User: How can a binder cover a patch rich in leucine, isoleucine and methionine while also satisfying the polar side chains and exposed backbone around it? That is the problem posed by this site on a STAS/SEC14 domain-containing protein from Sphingomonadales.

Target: MYRIHVDPAQSIIEVALGGLMTVDEVDAYIADLKQAFVTNQLRDYAMIIDVSACPIQSQEMIKRMGEHMATMPKSRALAVVTGSSLARMQIRRLFTQSYARIVTSASDGRAWVVSGTEPTS

Starting minibinder, 65 residues: SGEMSEEEFARMFSNPEAMREVLEEMRRRGATDEQIEALIAIGRRGRNPDPLIVLLVIMLKAMPQ

Model: It has to match shape and polarity together. Every structure and outcome here is a computed view of the interface, with no laboratory measurement behind it. Each binder mutant is compared with the incumbent, the best design so far.

User: Binder Ile42, in helix 3, rests against target Gly66. Is Ile42→Val neutral for predicted binding?

Model: Yes, neutral, so the incumbent stays. Valine still covers that glycine, suggesting that isoleucine's extra carbon adds little.

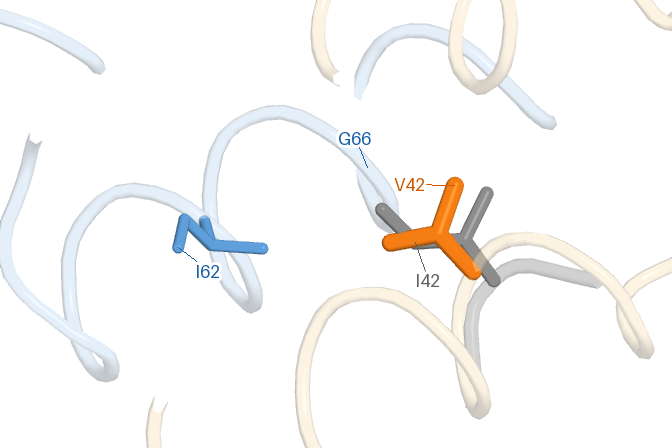
Ile42→Val, with the old side chain gray, the new one orange, and target Ile62 and Gly66 blue. Throughout, dashed lines are the polar contacts of just the one model drawn; only those that persist from model to model count as bonds in the text.

User: Binder Ile58, in helix 4, touches target Val51 and Cys54. Would Ile58→Leu strengthen modelled binding?

Model: No, it is predicted to weaken. Leucine keeps both partners and reaches target Gln57, but other binder residues lose contacts with target Ile56, Met61 and Ile62. The different branching probably disturbs the surrounding fit.

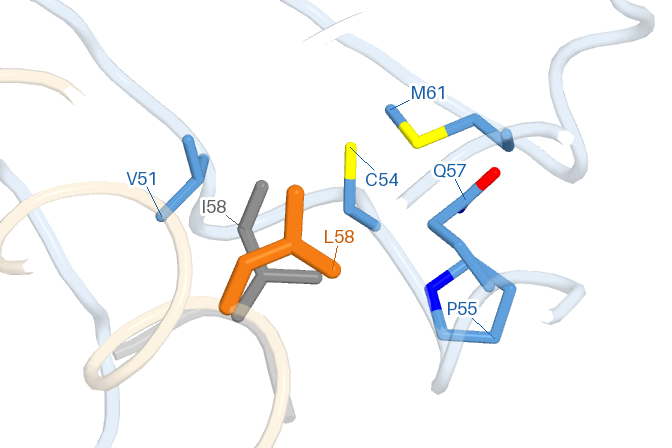
Ile58→Leu beside target Val51, Cys54 and Gln57.

User: Binder Glu34, in helix 3, lies against target Gln59. Does Glu34→Thr help or harm predicted binding?

Model: Neither, really. Threonine forms a hydrogen bond to that glutamine, perhaps only replacing one with water.

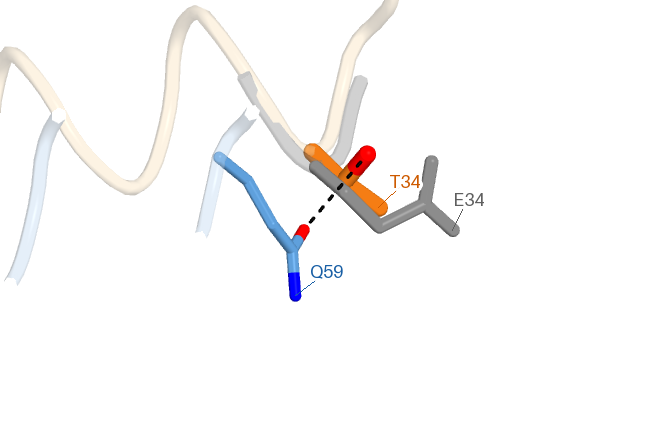
Glu34→Thr beside target Gln59.

User: Binder Val57, in helix 4, meets target Val80, Thr82, Ile91 and Ile102. How would you categorise Val57→Thr?

Model: Affinity-enhancing in the prediction, and this mutant becomes the incumbent. Threonine keeps only target Val80 and Thr82. A hydroxyl on a similarly sized side chain may suit that partly polar spot, but no new hydrogen bond appears, and the contacts don't explain the gain.

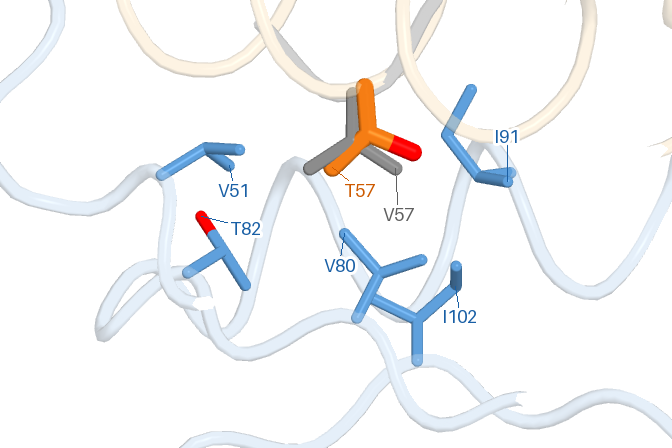
Val57→Thr among target Val80, Thr82, Ile91 and Ile102.

User: Binder Ser14, in a loop, grazes target Leu94 and Thr96. Is expected binding up, down or flat after Ser14→Leu?

Model: Flat, so serine stays. Leucine settles against target Leu94 and Phe95, but binder Phe13 already covers both, which may leave little to gain.

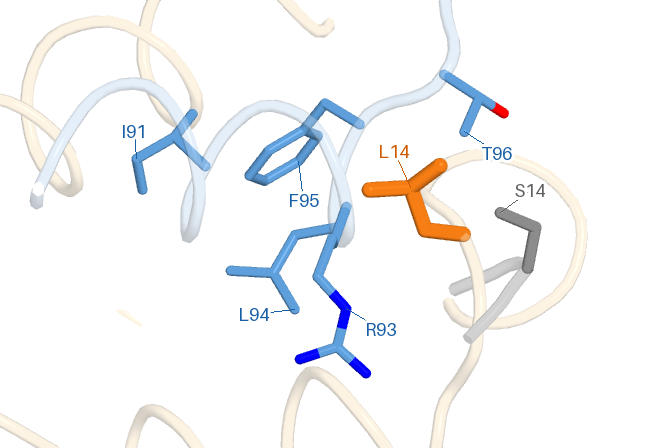
Ser14→Leu near target Leu94, Phe95 and Thr96.

User: Binder Pro64, at the end of helix 4, has no lasting contact with the target. Is Pro64→Gln a neutral edit?

Model: No, it is predicted to be beneficial, and it joins Thr57 in the incumbent. Glutamine lies against target Leu86 and hydrogen-bonds to target Gln90, which also gains a bond from binder Glu25. The longer polar side chain probably extends the interface, and removing proline may steady the helix end.

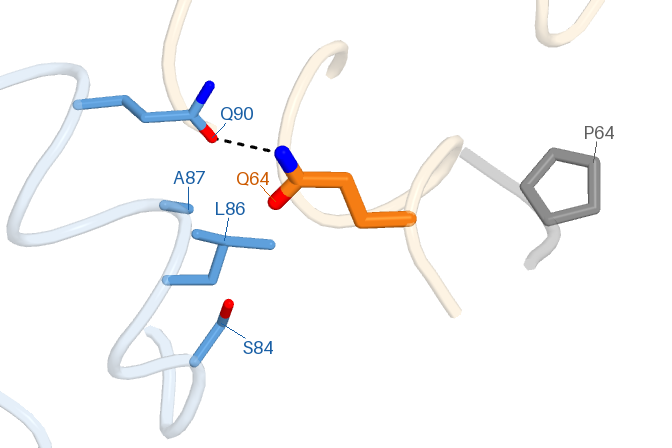
Pro64→Gln near target Leu86 and Gln90, with the old binder overlaid on the new pose.

User: Binder Leu39, in helix 3, leans on target Ile62. With Leu39→Tyr, would computed binding get stronger?

Model: No, it is expected to weaken. Tyrosine still touches that isoleucine, but binder Gln35 loses it, and binder Ala38 loses target Gln59. The bulky ring may shift helix 3.

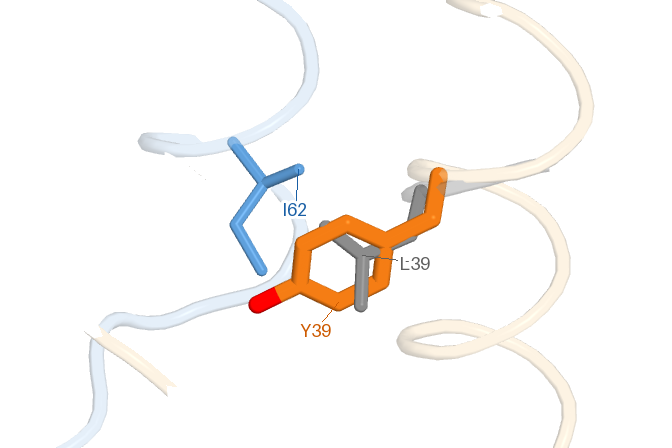
Leu39→Tyr beside target Ile62.

User: Binder Val54, in helix 4, contacts target Ile49 and Met69. Tell me plainly whether Val54→Ile helps or harms.

Model: Neither, in the prediction. Isoleucine also reaches target Leu78, so there seems to be room for another carbon but no reward for it.

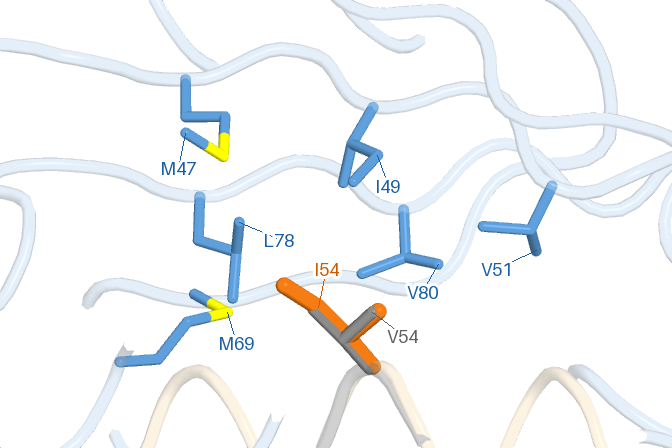
Val54→Ile among target Ile49, Met69 and Leu78.

User: Binder Ile42 still sits on target Gly66. What category does Ile42→Val fall into on the present incumbent?

Model: Affinity-neutral again, as modelled. Valine keeps that contact and nothing else shifts, so either branched side chain appears adequate.

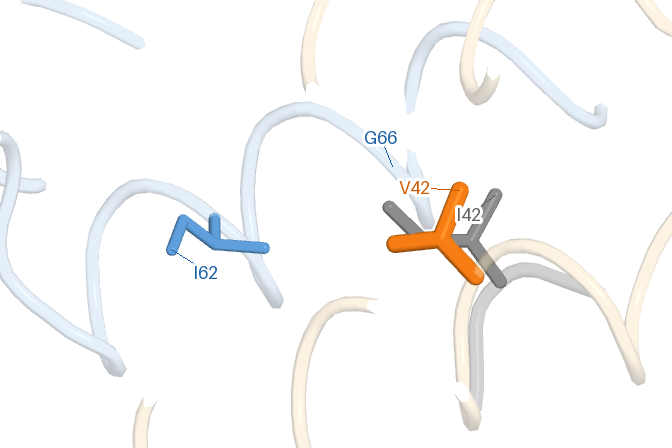
Ile42→Val beside target Ile62 and Gly66.

User: Binder Met19, in helix 2, presses against target Leu94. Up, down or flat for predicted binding after Met19→Phe?

Model: Down. Phenylalanine only brushes that leucine, although binder Ser14 gains a backbone hydrogen bond to it. A rigid ring probably cannot follow the surface as flexible methionine does.

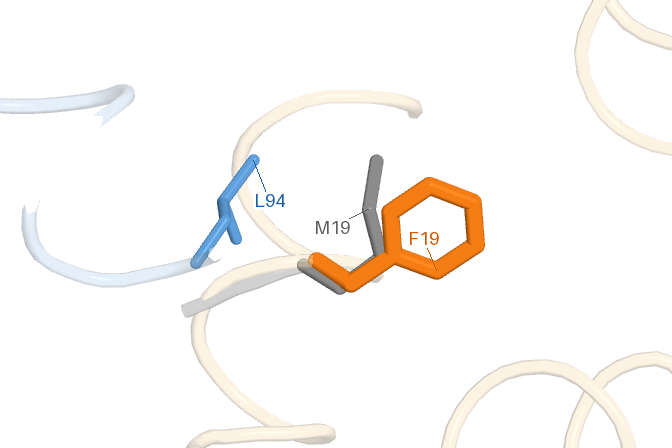
Met19→Phe beside target Leu94.

User: Binder Glu25, in helix 2, hydrogen-bonds to target Gln90. Is Glu25→Trp neutral for modelled binding?

Model: Yes. Tryptophan rests on target Leu86, while binder Gln64 switches its hydrogen bond from target Gln90 to target Ser84. Gains and losses plausibly cancel.

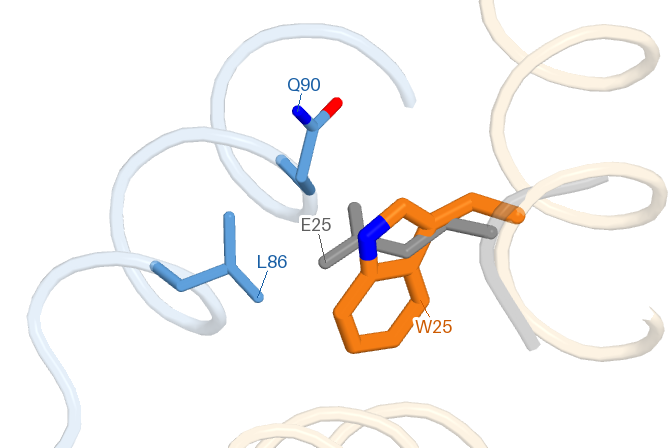
Glu25→Trp near target Leu86 and Gln90.

User: Back to binder Glu34, against target Gln59. Would Glu34→Ser tighten predicted binding?

Model: No, it would stay about the same. Serine keeps the contact. With threonine also tolerated, neither length nor charge seems important here.

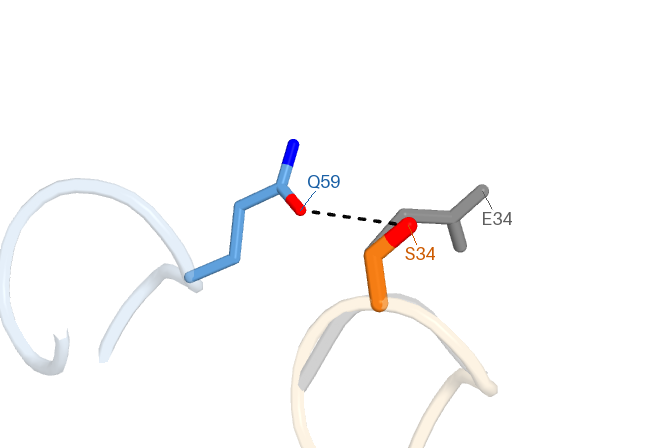
Glu34→Ser beside target Gln59.

User: Binder Gln35, in helix 3, hydrogen-bonds to the backbone of target Gln57 and touches target Gln59 and Ile62. Does Gln35→Ile help or harm?

Model: It harms predicted binding. Only the contact with target Gln59 survives. Isoleucine lacks both the reach and the amide of glutamine, and either loss could matter.

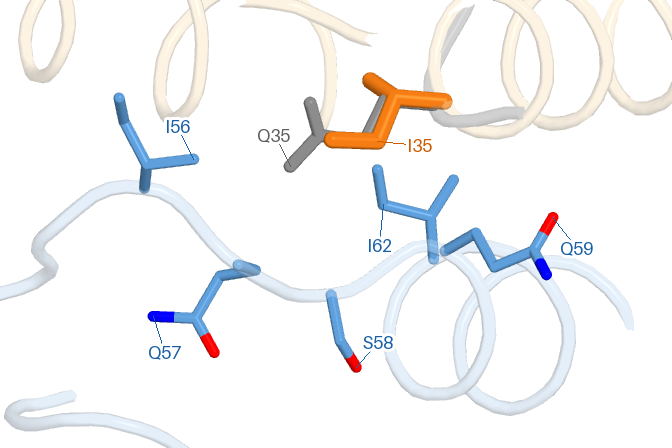
Gln35→Ile near target Gln57, Gln59 and Ile62.

User: Binder Lys61, in helix 4, hydrogen-bonds to the backbone of target Val51, Ser52 and Cys54, and lies against the latter two. Categorise Lys61→Ala.

Model: Affinity-neutral, as computed, so lysine stays. Alanine gives up those bonds and merely skims target Thr82, Ser84 and Ala87. Lysine's bonds may only just repay the cost of stripping water from its charge, or new contacts, such as binder Gln64 bonding to target Ser84, may compensate.

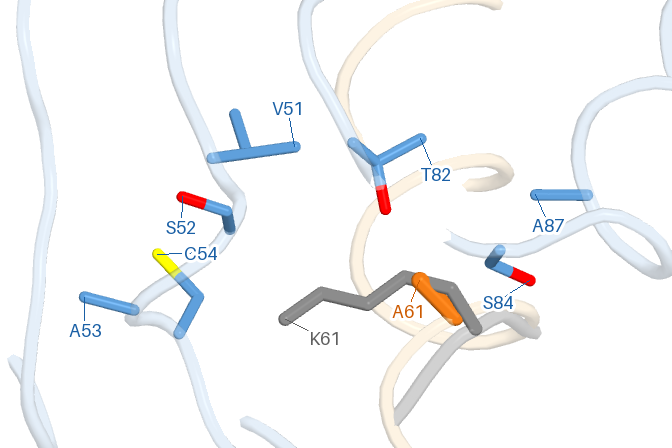
Lys61→Ala among target Val51, Ser52, Cys54, Thr82 and Ser84.

User: Binder Asn48, in the loop before helix 4, bonds to the backbone of target Met69 and Met72 and touches target Lys74. Does Asn48→Ser send expected binding up or down, or leave it flat?

Model: Flat. Serine keeps only the lysine contact, which suggests that those hydrogen bonds bring little net benefit.

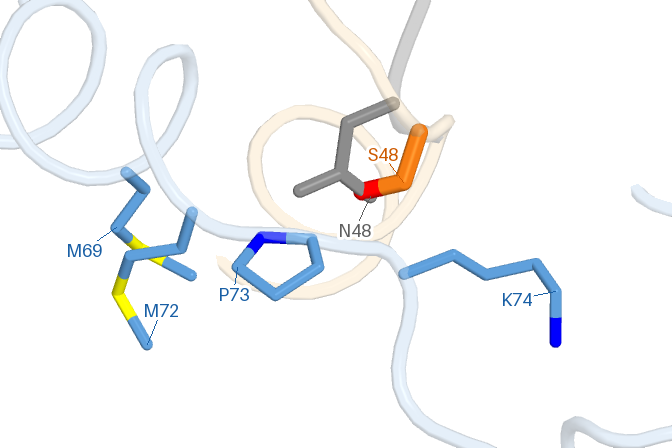
Asn48→Ser near target Met69, Met72 and Lys74.

User: Binder Glu25 still bonds to target Gln90. Is Glu25→Thr neutral?

Model: Yes, predicted binding holds level. Threonine hardly reaches that glutamine, so, as with tryptophan, the bond looks dispensable.

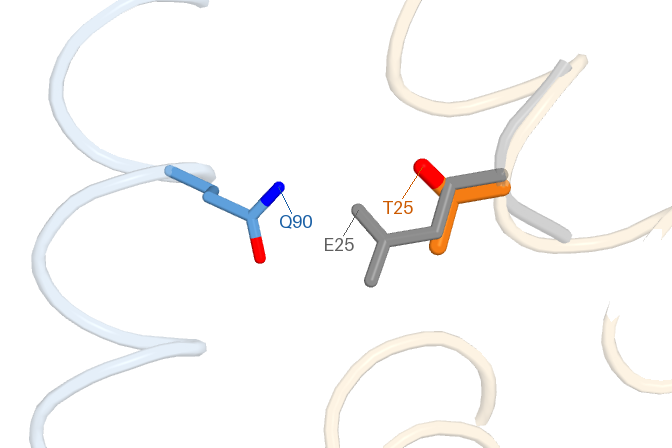
Glu25→Thr beside target Gln90.

User: Binder Leu60, in helix 4, sits against target Gln90 and Ile91. Would Leu60→Phe make modelled binding stronger?

Model: No, about the same. The ring adds target Ala87, while binder Glu25 loses its bond to target Gln90. The site apparently accepts the extra bulk without needing it.

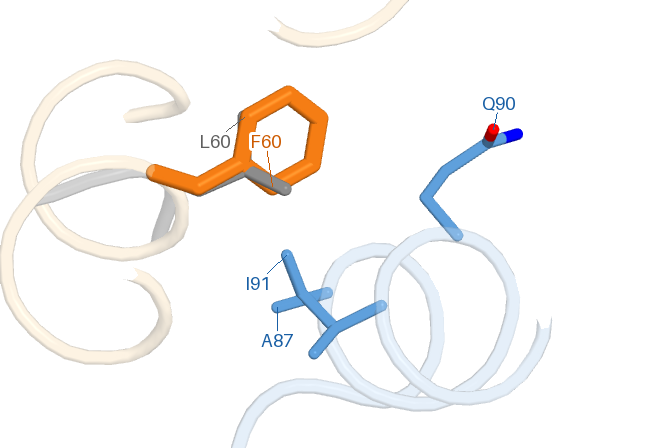
Leu60→Phe among target Ala87, Gln90 and Ile91.

User: Binder Lys61 retains its bonds to the backbone of target Val51, Ser52 and Cys54. Plainly, does Lys61→Leu help or harm?

Model: It harms predicted binding severely. Leucine lodges against target Val51, Ser52 and Thr82, while binder Glu25 and Leu56 lose target Gln90 and Ile91, respectively. Since alanine is tolerated, losing lysine's bonds cannot be the whole reason. More likely, a branched, oily group crowds this polar backbone and shuts out water without replacing its bonds.

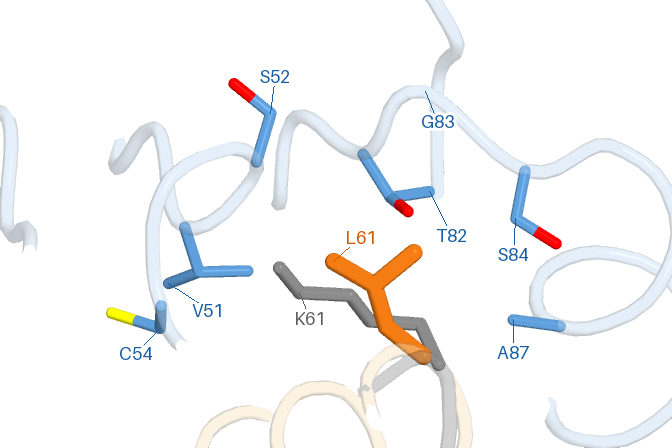
Lys61→Leu among target Val51, Ser52, Cys54 and Thr82.

User: Which design comes out best overall?

Model: The incumbent carrying Val57→Thr and Pro64→Gln, which is predicted to bind far better than the start.

Its sequence: SGEMSEEEFARMFSNPEAMREVLEEMRRRGATDEQIEALIAIGRRGRNPDPLIVLLTIMLKAMQQ

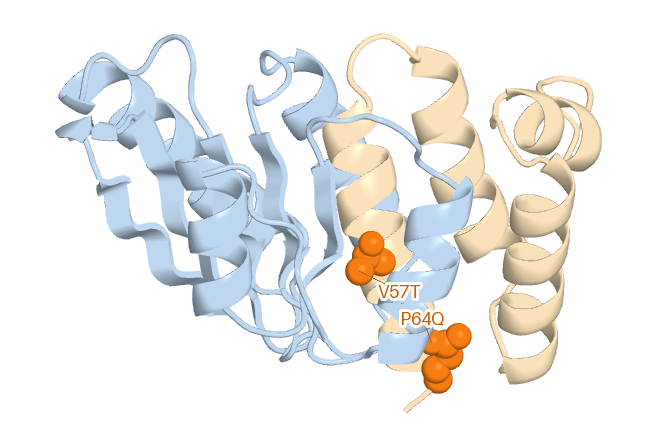
The whole final complex, with the target pale blue, the binder pale orange, and binder Thr57 and Gln64 as orange spheres.

User: So what does this target want from a binder?

Model: The predictions favor a mostly hydrophobic helix 4 laid across the patch, with isoleucine over leucine at binder position 58, threonine over valine at 57, and glutamine over proline at 64. Binder Ile53, Leu55, Leu56 and Met59 supply further packing, and binder Asp50 bonds to target Ser75 and Tyr99, though no mutant tests these. On the flanking helices, the predictions favor the binder's flexible Met19, moderately sized Leu39 and Gln35, whose amide reaches the target's backbone.

Binder positions 25, 34, 42 and 48 tolerate the alternatives tried, and added hydrophobic bulk at 14, 54 or 60 brings no predicted gain. Position 61 accepts lysine or alanine. The predictions argue against the aromatic rings tried at 19 and 39, isoleucine at 35, leucine at 58 and, above all, leucine at 61.